Mutations in a nanobody directed at an EsaC protein analog

The nanobody covered a surface formed by a helical stretch of the target, rich in glutamate, and by neighbouring strands and loops bearing aromatic and aliphatic side chains. The target was an EsaC protein analog (Listeria type 3) from Bacillota. All structures and outcomes below came from computation, and none from measurement.

Target sequence: MSKLLPIGSVVQLKNGQVKIMIINRYPLYDNKGEIGYLDYSGCVYPFGMTDNQACFFNNEDIEKVWFEGYIDESEEEMQVTIEDELSQIPYPKYSLADL

Starting nanobody: QVQLVESGGGLVQAGDSLRLSCAASGRTGSYYMMGWFRQALGKEREFVAVIIWNVGIPYYTDSVKGRFTISRDNAKNTVYLQMNSLKPEDTAVYYCARLFFFNTSEELLPKAGIYWGQGTQVTVSS

Predicted structure:
């Protein structure tokens, strides 16, 4: 389906003013024992990851892409692997409203 | 499709060593993580060690640091766990996994695999 943005991309969420740098794709989220996943997690740009706190969100939550991260053969191969393995995910996908 | 087969478990005495192997077959690629997890009777599965396949960089849970070594053989598509100075507390079924979710939390790593082996029993008697 749609490709995810590469890690290192800097985005701005709907109804948000902060810039977020994407660090993970398909992070797990533990909602009081109920495991799900989202498209992304990231840290506040330009501060970086602090106190192991991450911002979680999906493609549909992004209002603006300020910078698209680096793409090379390793990223392209990883995107193929992700596509091949999506059907094996045993957890539900969460929206921001679910958190 | 990835298939994982563990081997090398057994019954040993405290202080002994064992080496576990996990052979991967099917489409594997280069950019993924493999890991070892264990589940003792009556307990949740826990993270033991993971390795970033293409570069060989390992990460360990605190209780095994200095005693266990994870490694891989790229040519054989095999990941190893060398377990030295074994303790009764290491008794568990050991599982090999290929991780899909690259989570930052140790407590979520046992949930990060989508391909799992059948497990191999390690029993350490005192």

The nanobody made contact mainly through its CDR3 loop, with help from CDR1. Residues were numbered sequentially along each chain, not by an antibody scheme. Each candidate carried one nanobody mutation and was compared with the template, the best design up to that point.

1. Leu108→Pro changed a CDR3 residue that grazed target Leu28, Asp30 and Ile35. Predicted binding was greatly reduced. The complex could not be modelled reliably, perhaps because proline restricted the backbone of the loop.

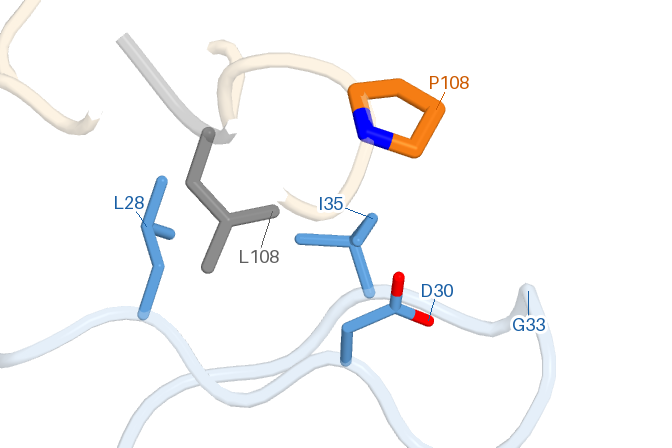
Leu108→Pro, laid onto the template's pose near target Leu28, Asp30, Gly33 and Ile35, with the old side chain gray, the new one orange and target residues blue. Each close-up shows one of several predicted models, with close polar atoms joined by dashes; the text counts only contacts that most of the models share.

2. Leu108→Phe put an aromatic ring at the same lightly contacting site. The candidate was predicted to bind more weakly. Phe108 only brushed target Asp30, suggesting that a flat ring fitted beside Leu28 and Ile35 less well than branched leucine.

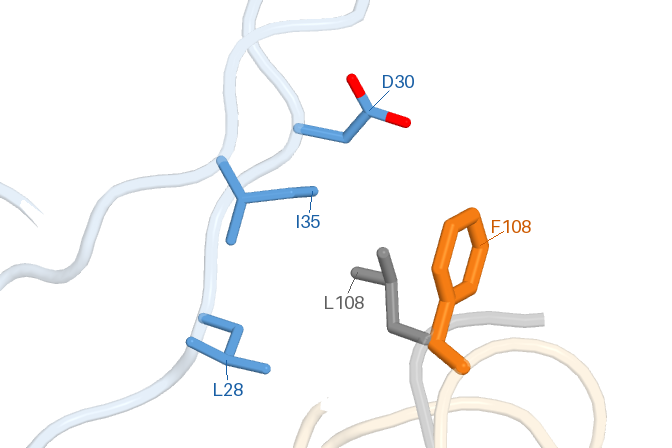
Leu108→Phe with target Leu28, Asp30 and Ile35.

3. Leu108→Trp placed a still larger ring next to target Leu28, Asp30 and Ile35. Predicted binding fell sharply, and no dependable pose emerged. Together, the three substitutions suggested that this position tolerated neither extra bulk nor a constrained backbone.

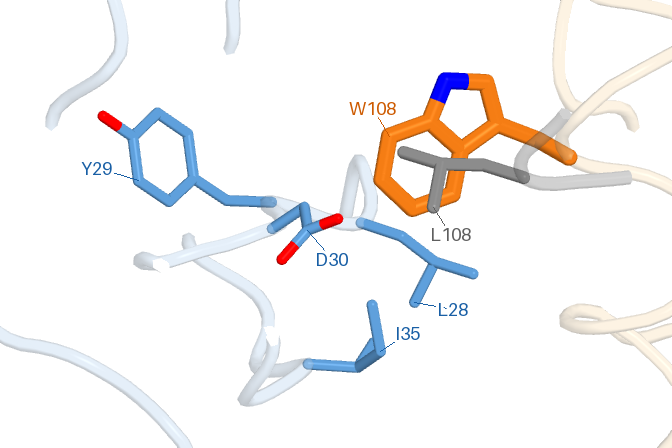
Leu108→Trp with target Leu28, Tyr29, Asp30 and Ile35.

4. Tyr115→Gln replaced a CDR3 ring that rested against Glu85 and Gln88 on the target's helical stretch. This candidate was predicted to bind much more weakly. Its placement was uncertain, but flexible, polar glutamine probably could not cover those side chains as a ring did.

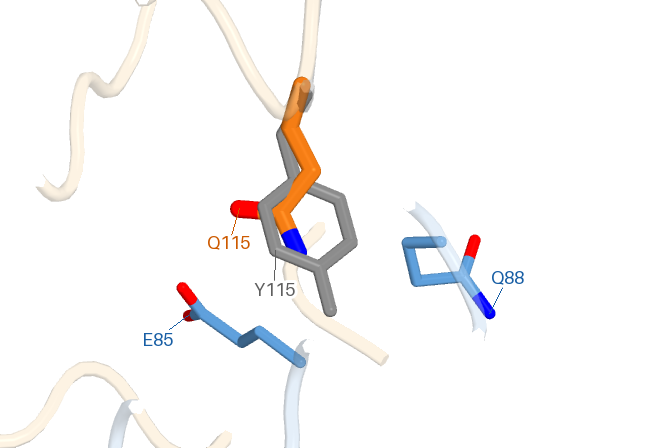
Tyr115→Gln, laid onto the template's pose, with target Glu85 and Gln88.

5. Tyr115→Pro exchanged the same ring, lying on target Glu85 and Gln88, for a compact cyclic residue. A large loss of predicted binding followed. The pose was again unreliable; proline removed the aromatic surface and may also have distorted the end of CDR3.

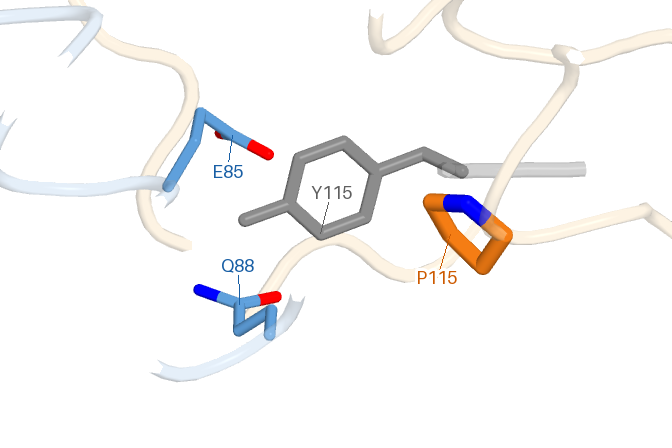
Tyr115→Pro with target Glu85 and Gln88.

6. Ile114→Thr altered the adjacent CDR3 residue, which also lay against target Glu85 and Gln88. Predicted binding was reduced, and the model did not settle on a trustworthy arrangement. Threonine kept the branching but offered less nonpolar surface, which plausibly mattered against the methylene groups of these target side chains.

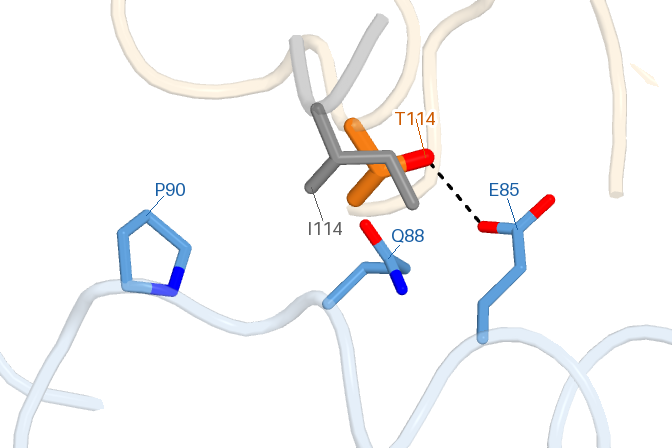
Ile114→Thr with target Glu85, Gln88 and Pro90.

7. Tyr31→Leu removed a CDR1 ring that contacted target Ser74 and Glu77. Predicted binding was essentially unchanged, and the template was retained. Leu31 made no persistent contact with the target, so the ring's packing appeared to contribute little.

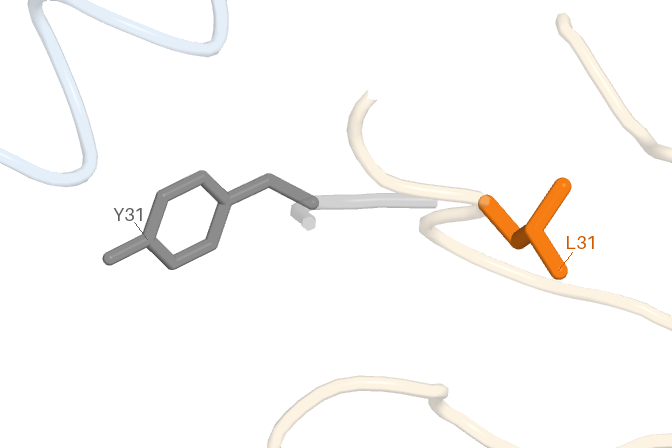
Tyr31→Leu, with the template laid onto the new pose and no target residue near enough to draw.

8. Ile114→Pro returned to the isoleucine lying on target Glu85 and Gln88. Much weaker binding was predicted, with no well-defined pose. Like threonine, proline probably gave up packing, and its backbone constraint may have added to the cost.

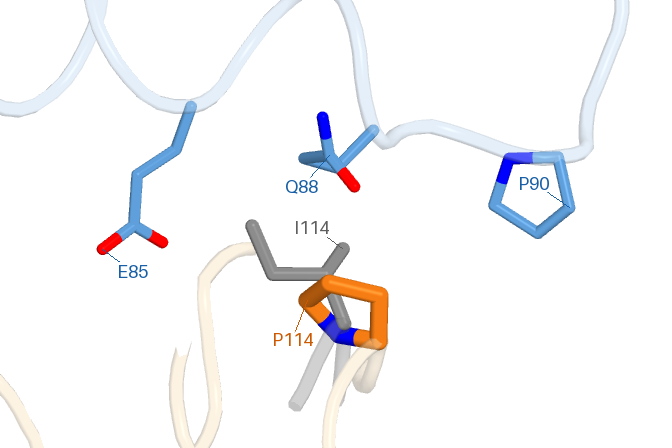
Ile114→Pro with target Glu85, Gln88 and Pro90.

9. Phe102→Tyr added a hydroxyl to the CDR3 ring that packed against target Met78. The candidate was predicted to bind more tightly and became the template. Tyr102 still met Met78 and formed no new hydrogen bond to the target, so the contacts did not explain the gain.

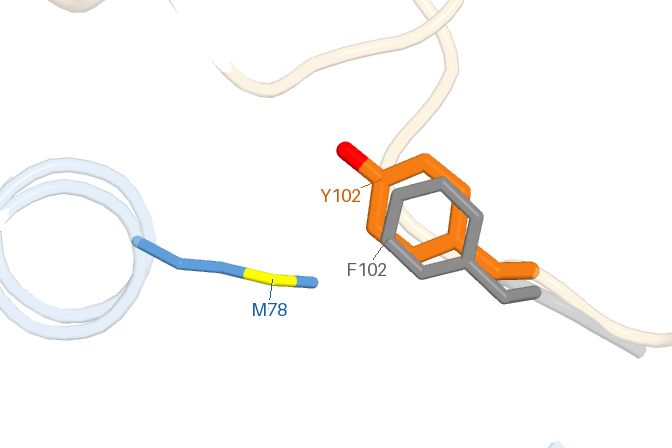
Phe102→Tyr with target Met78.

10. Gly29→Asn introduced a side chain where CDR1 only just reached target Thr81. Predicted binding declined. Asn29 nevertheless packed against Thr81 and hydrogen-bonded to it, and nanobody Asn103 gained a hydrogen bond to target Asn24. Nanobody Tyr115, however, lost its packing on target Glu85. That loss, or the loss of glycine's backbone freedom, may have outweighed the new bonds.

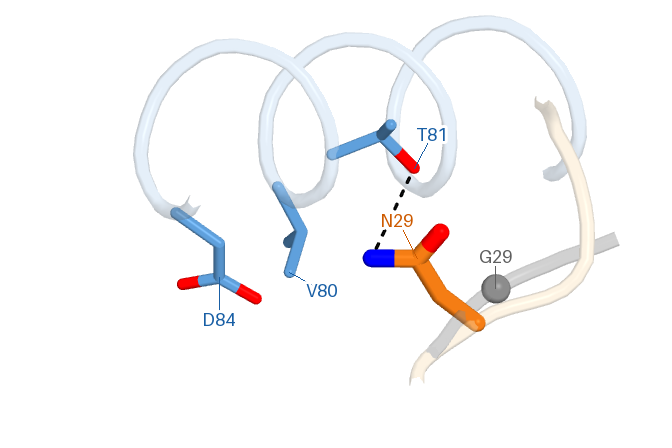
Gly29→Asn with target Val80, Thr81 and Asp84.

11. Thr104→Leu changed a CDR3 residue that had no lasting contact with the target. Predicted binding improved, and the mutation was carried forward. Leu104 likewise made no stable contact, and nanobody Phe101 ceased to pack against target Tyr37. The contacts offered no explanation, although an effect on loop shape was possible.

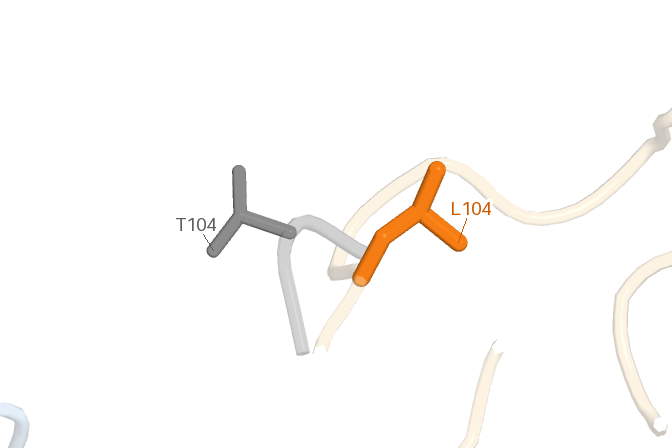
Thr104→Leu, with no target residue close enough to be shown.

12. Phe101→Ile replaced the CDR3 ring nestled against target Leu28, Ile89 and Tyr91. The candidate was predicted to bind far more weakly. Ile101 contacted Tyr26, Pro27 and Leu28 but no longer reached Ile89 or Tyr91. Nanobody Ser30 gained a hydrogen bond to target Glu77, while Tyr31 lost its backbone bond to that residue and Asn103 lost its packing on target Asn24 and Pro27. The ring seemed necessary to span this hydrophobic patch and position the loop.

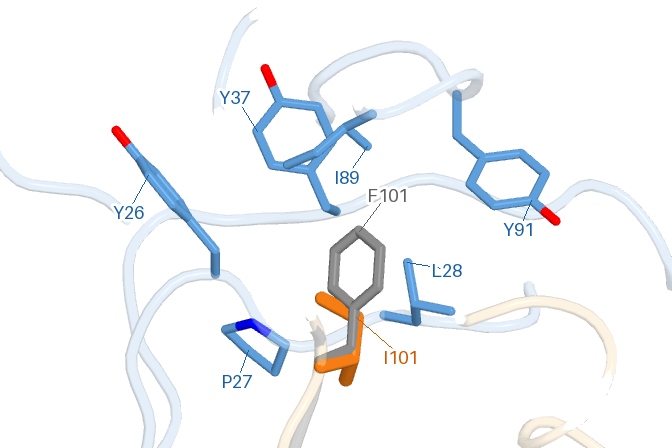
Phe101→Ile with target Tyr26, Pro27, Leu28, Tyr37, Ile89 and Tyr91.

13. Tyr102→Leu removed a ring that, in the current template, only skimmed target Asn24. Predicted binding dropped steeply. Leu102 packed against target Met78 and nanobody Phe101 regained target Tyr37, but nanobody Asn103 lost both its packing on Asn24 and its hydrogen bond to the target's Leu28 backbone. The backbone bond from nanobody Tyr31 to target Glu77 also disappeared. Touching Met78 was apparently not enough; an aromatic residue may have held its neighbours in place.

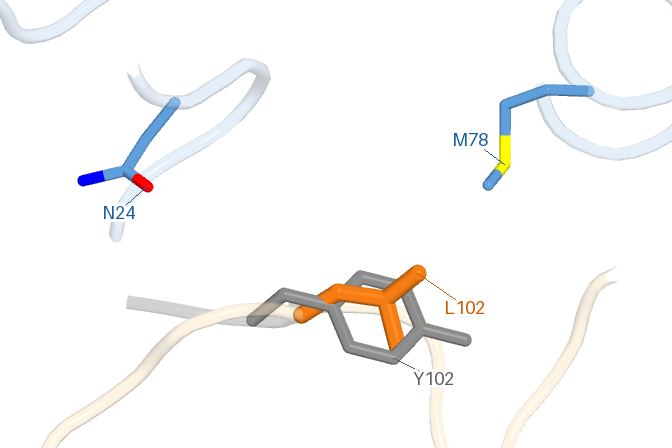
Tyr102→Leu with target Asn24 and Met78.

14. Asn103→Ser shortened a CDR3 side chain that lay against target Asn24 and Pro27 and hydrogen-bonded to the backbone of Leu28. The prediction was for weaker binding. Ser103 kept none of these contacts, probably because its hydroxyl could not reach as far as the amide.

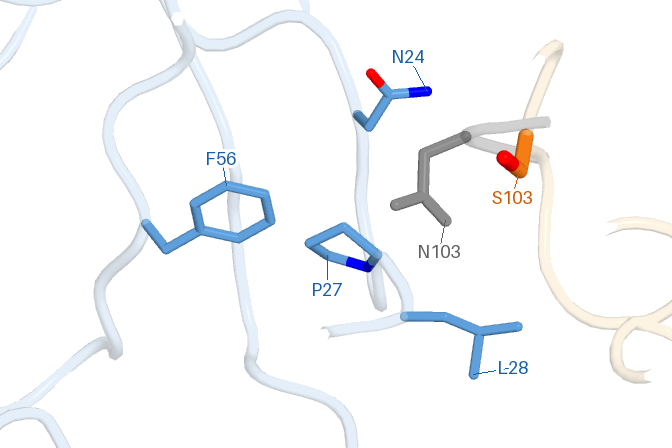
Asn103→Ser with target Asn24, Pro27, Leu28 and Phe56.

15. Tyr115→Phe removed the hydroxyl from a ring that now packed only against target Glu85. This candidate was predicted to bind more tightly, and it replaced the template. Phe115 covered both Glu85 and Gln88. Given the glutamine and proline results, the ring appeared to be the useful part, and it may have seated better without a polar tip.

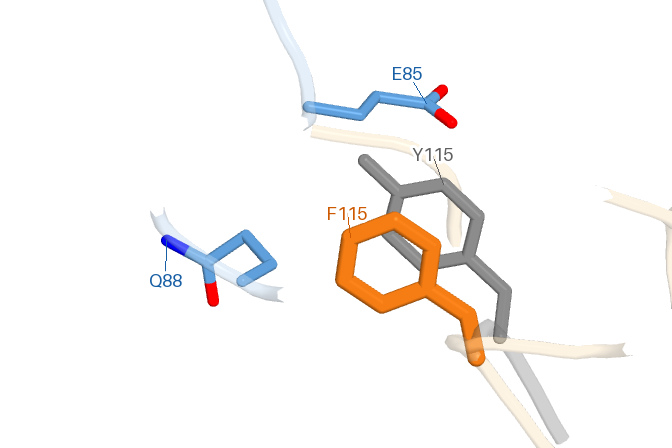
Tyr115→Phe with target Glu85 and Gln88.

16. Ser30→His changed a CDR1 residue that made a backbone hydrogen bond with target Glu77. Predicted binding stayed about the same, and the mutation was not adopted. His30 kept that bond and added another to Glu77, but nanobody Tyr102 lost its packing on target Met78. The two effects may have cancelled.

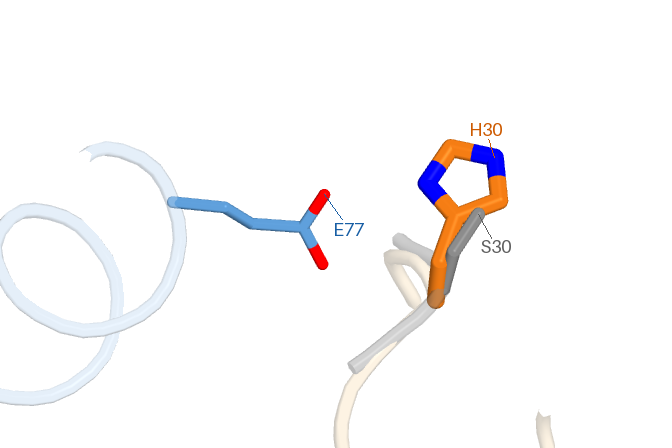
Ser30→His with target Glu77.

The best design overall was candidate 15, which combined Phe102→Tyr, Thr104→Leu and Tyr115→Phe. It was predicted to bind much more tightly than the starting nanobody, and its interface was modelled with confidence.

Final nanobody: QVQLVESGGGLVQAGDSLRLSCAASGRTGSYYMMGWFRQALGKEREFVAVIIWNVGIPYYTDSVKGRFTISRDNAKNTVYLQMNSLKPEDTAVYYCARLFFYNLSEELLPKAGIFWGQGTQVTVSS

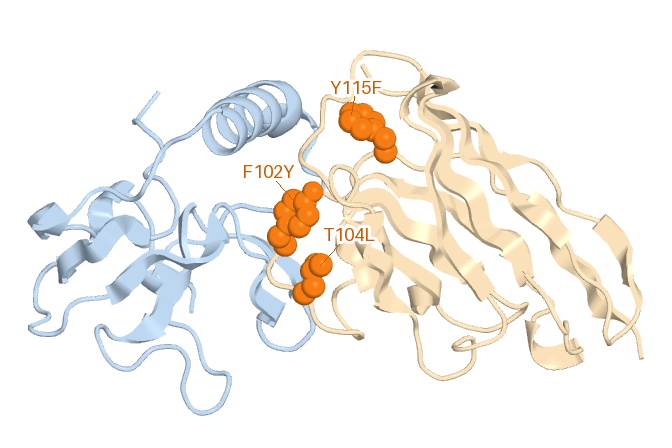
The whole final complex, with the target pale blue, the nanobody pale orange and the side chains that differ from the start as orange spheres.

The predictions favored an interface carried by CDR3. They called for phenylalanine at nanobody position 101 against target Leu28, Ile89 and Tyr91, tyrosine at 102 near Met78, and asparagine at 103 to reach the Leu28 backbone. Around target Glu85 and Gln88 they preferred nonpolar packing from Ile114 and Phe115. Leucine was favored at 108, beside target Leu28, and at 104, for reasons that remained unclear.

Three further nanobody contacts persisted but were not tested: Arg98 formed a salt bridge with target Glu85, Phe100 packed against Ile82, Glu85 and Ile89, and Lys111 made a backbone hydrogen bond with Tyr91. CDR1 tolerated the changes tried at 30 and 31, near target Glu77, but glycine was preferred to asparagine at 29.

The predictions argued against proline at 108, 114 or 115, aromatic bulk at 108, aliphatic replacements for the rings at 101 and 102, a shorter side chain at 103, and polar substitutes at 114 and 115. Extra hydrogen bonds brought no predicted benefit when packing was lost elsewhere.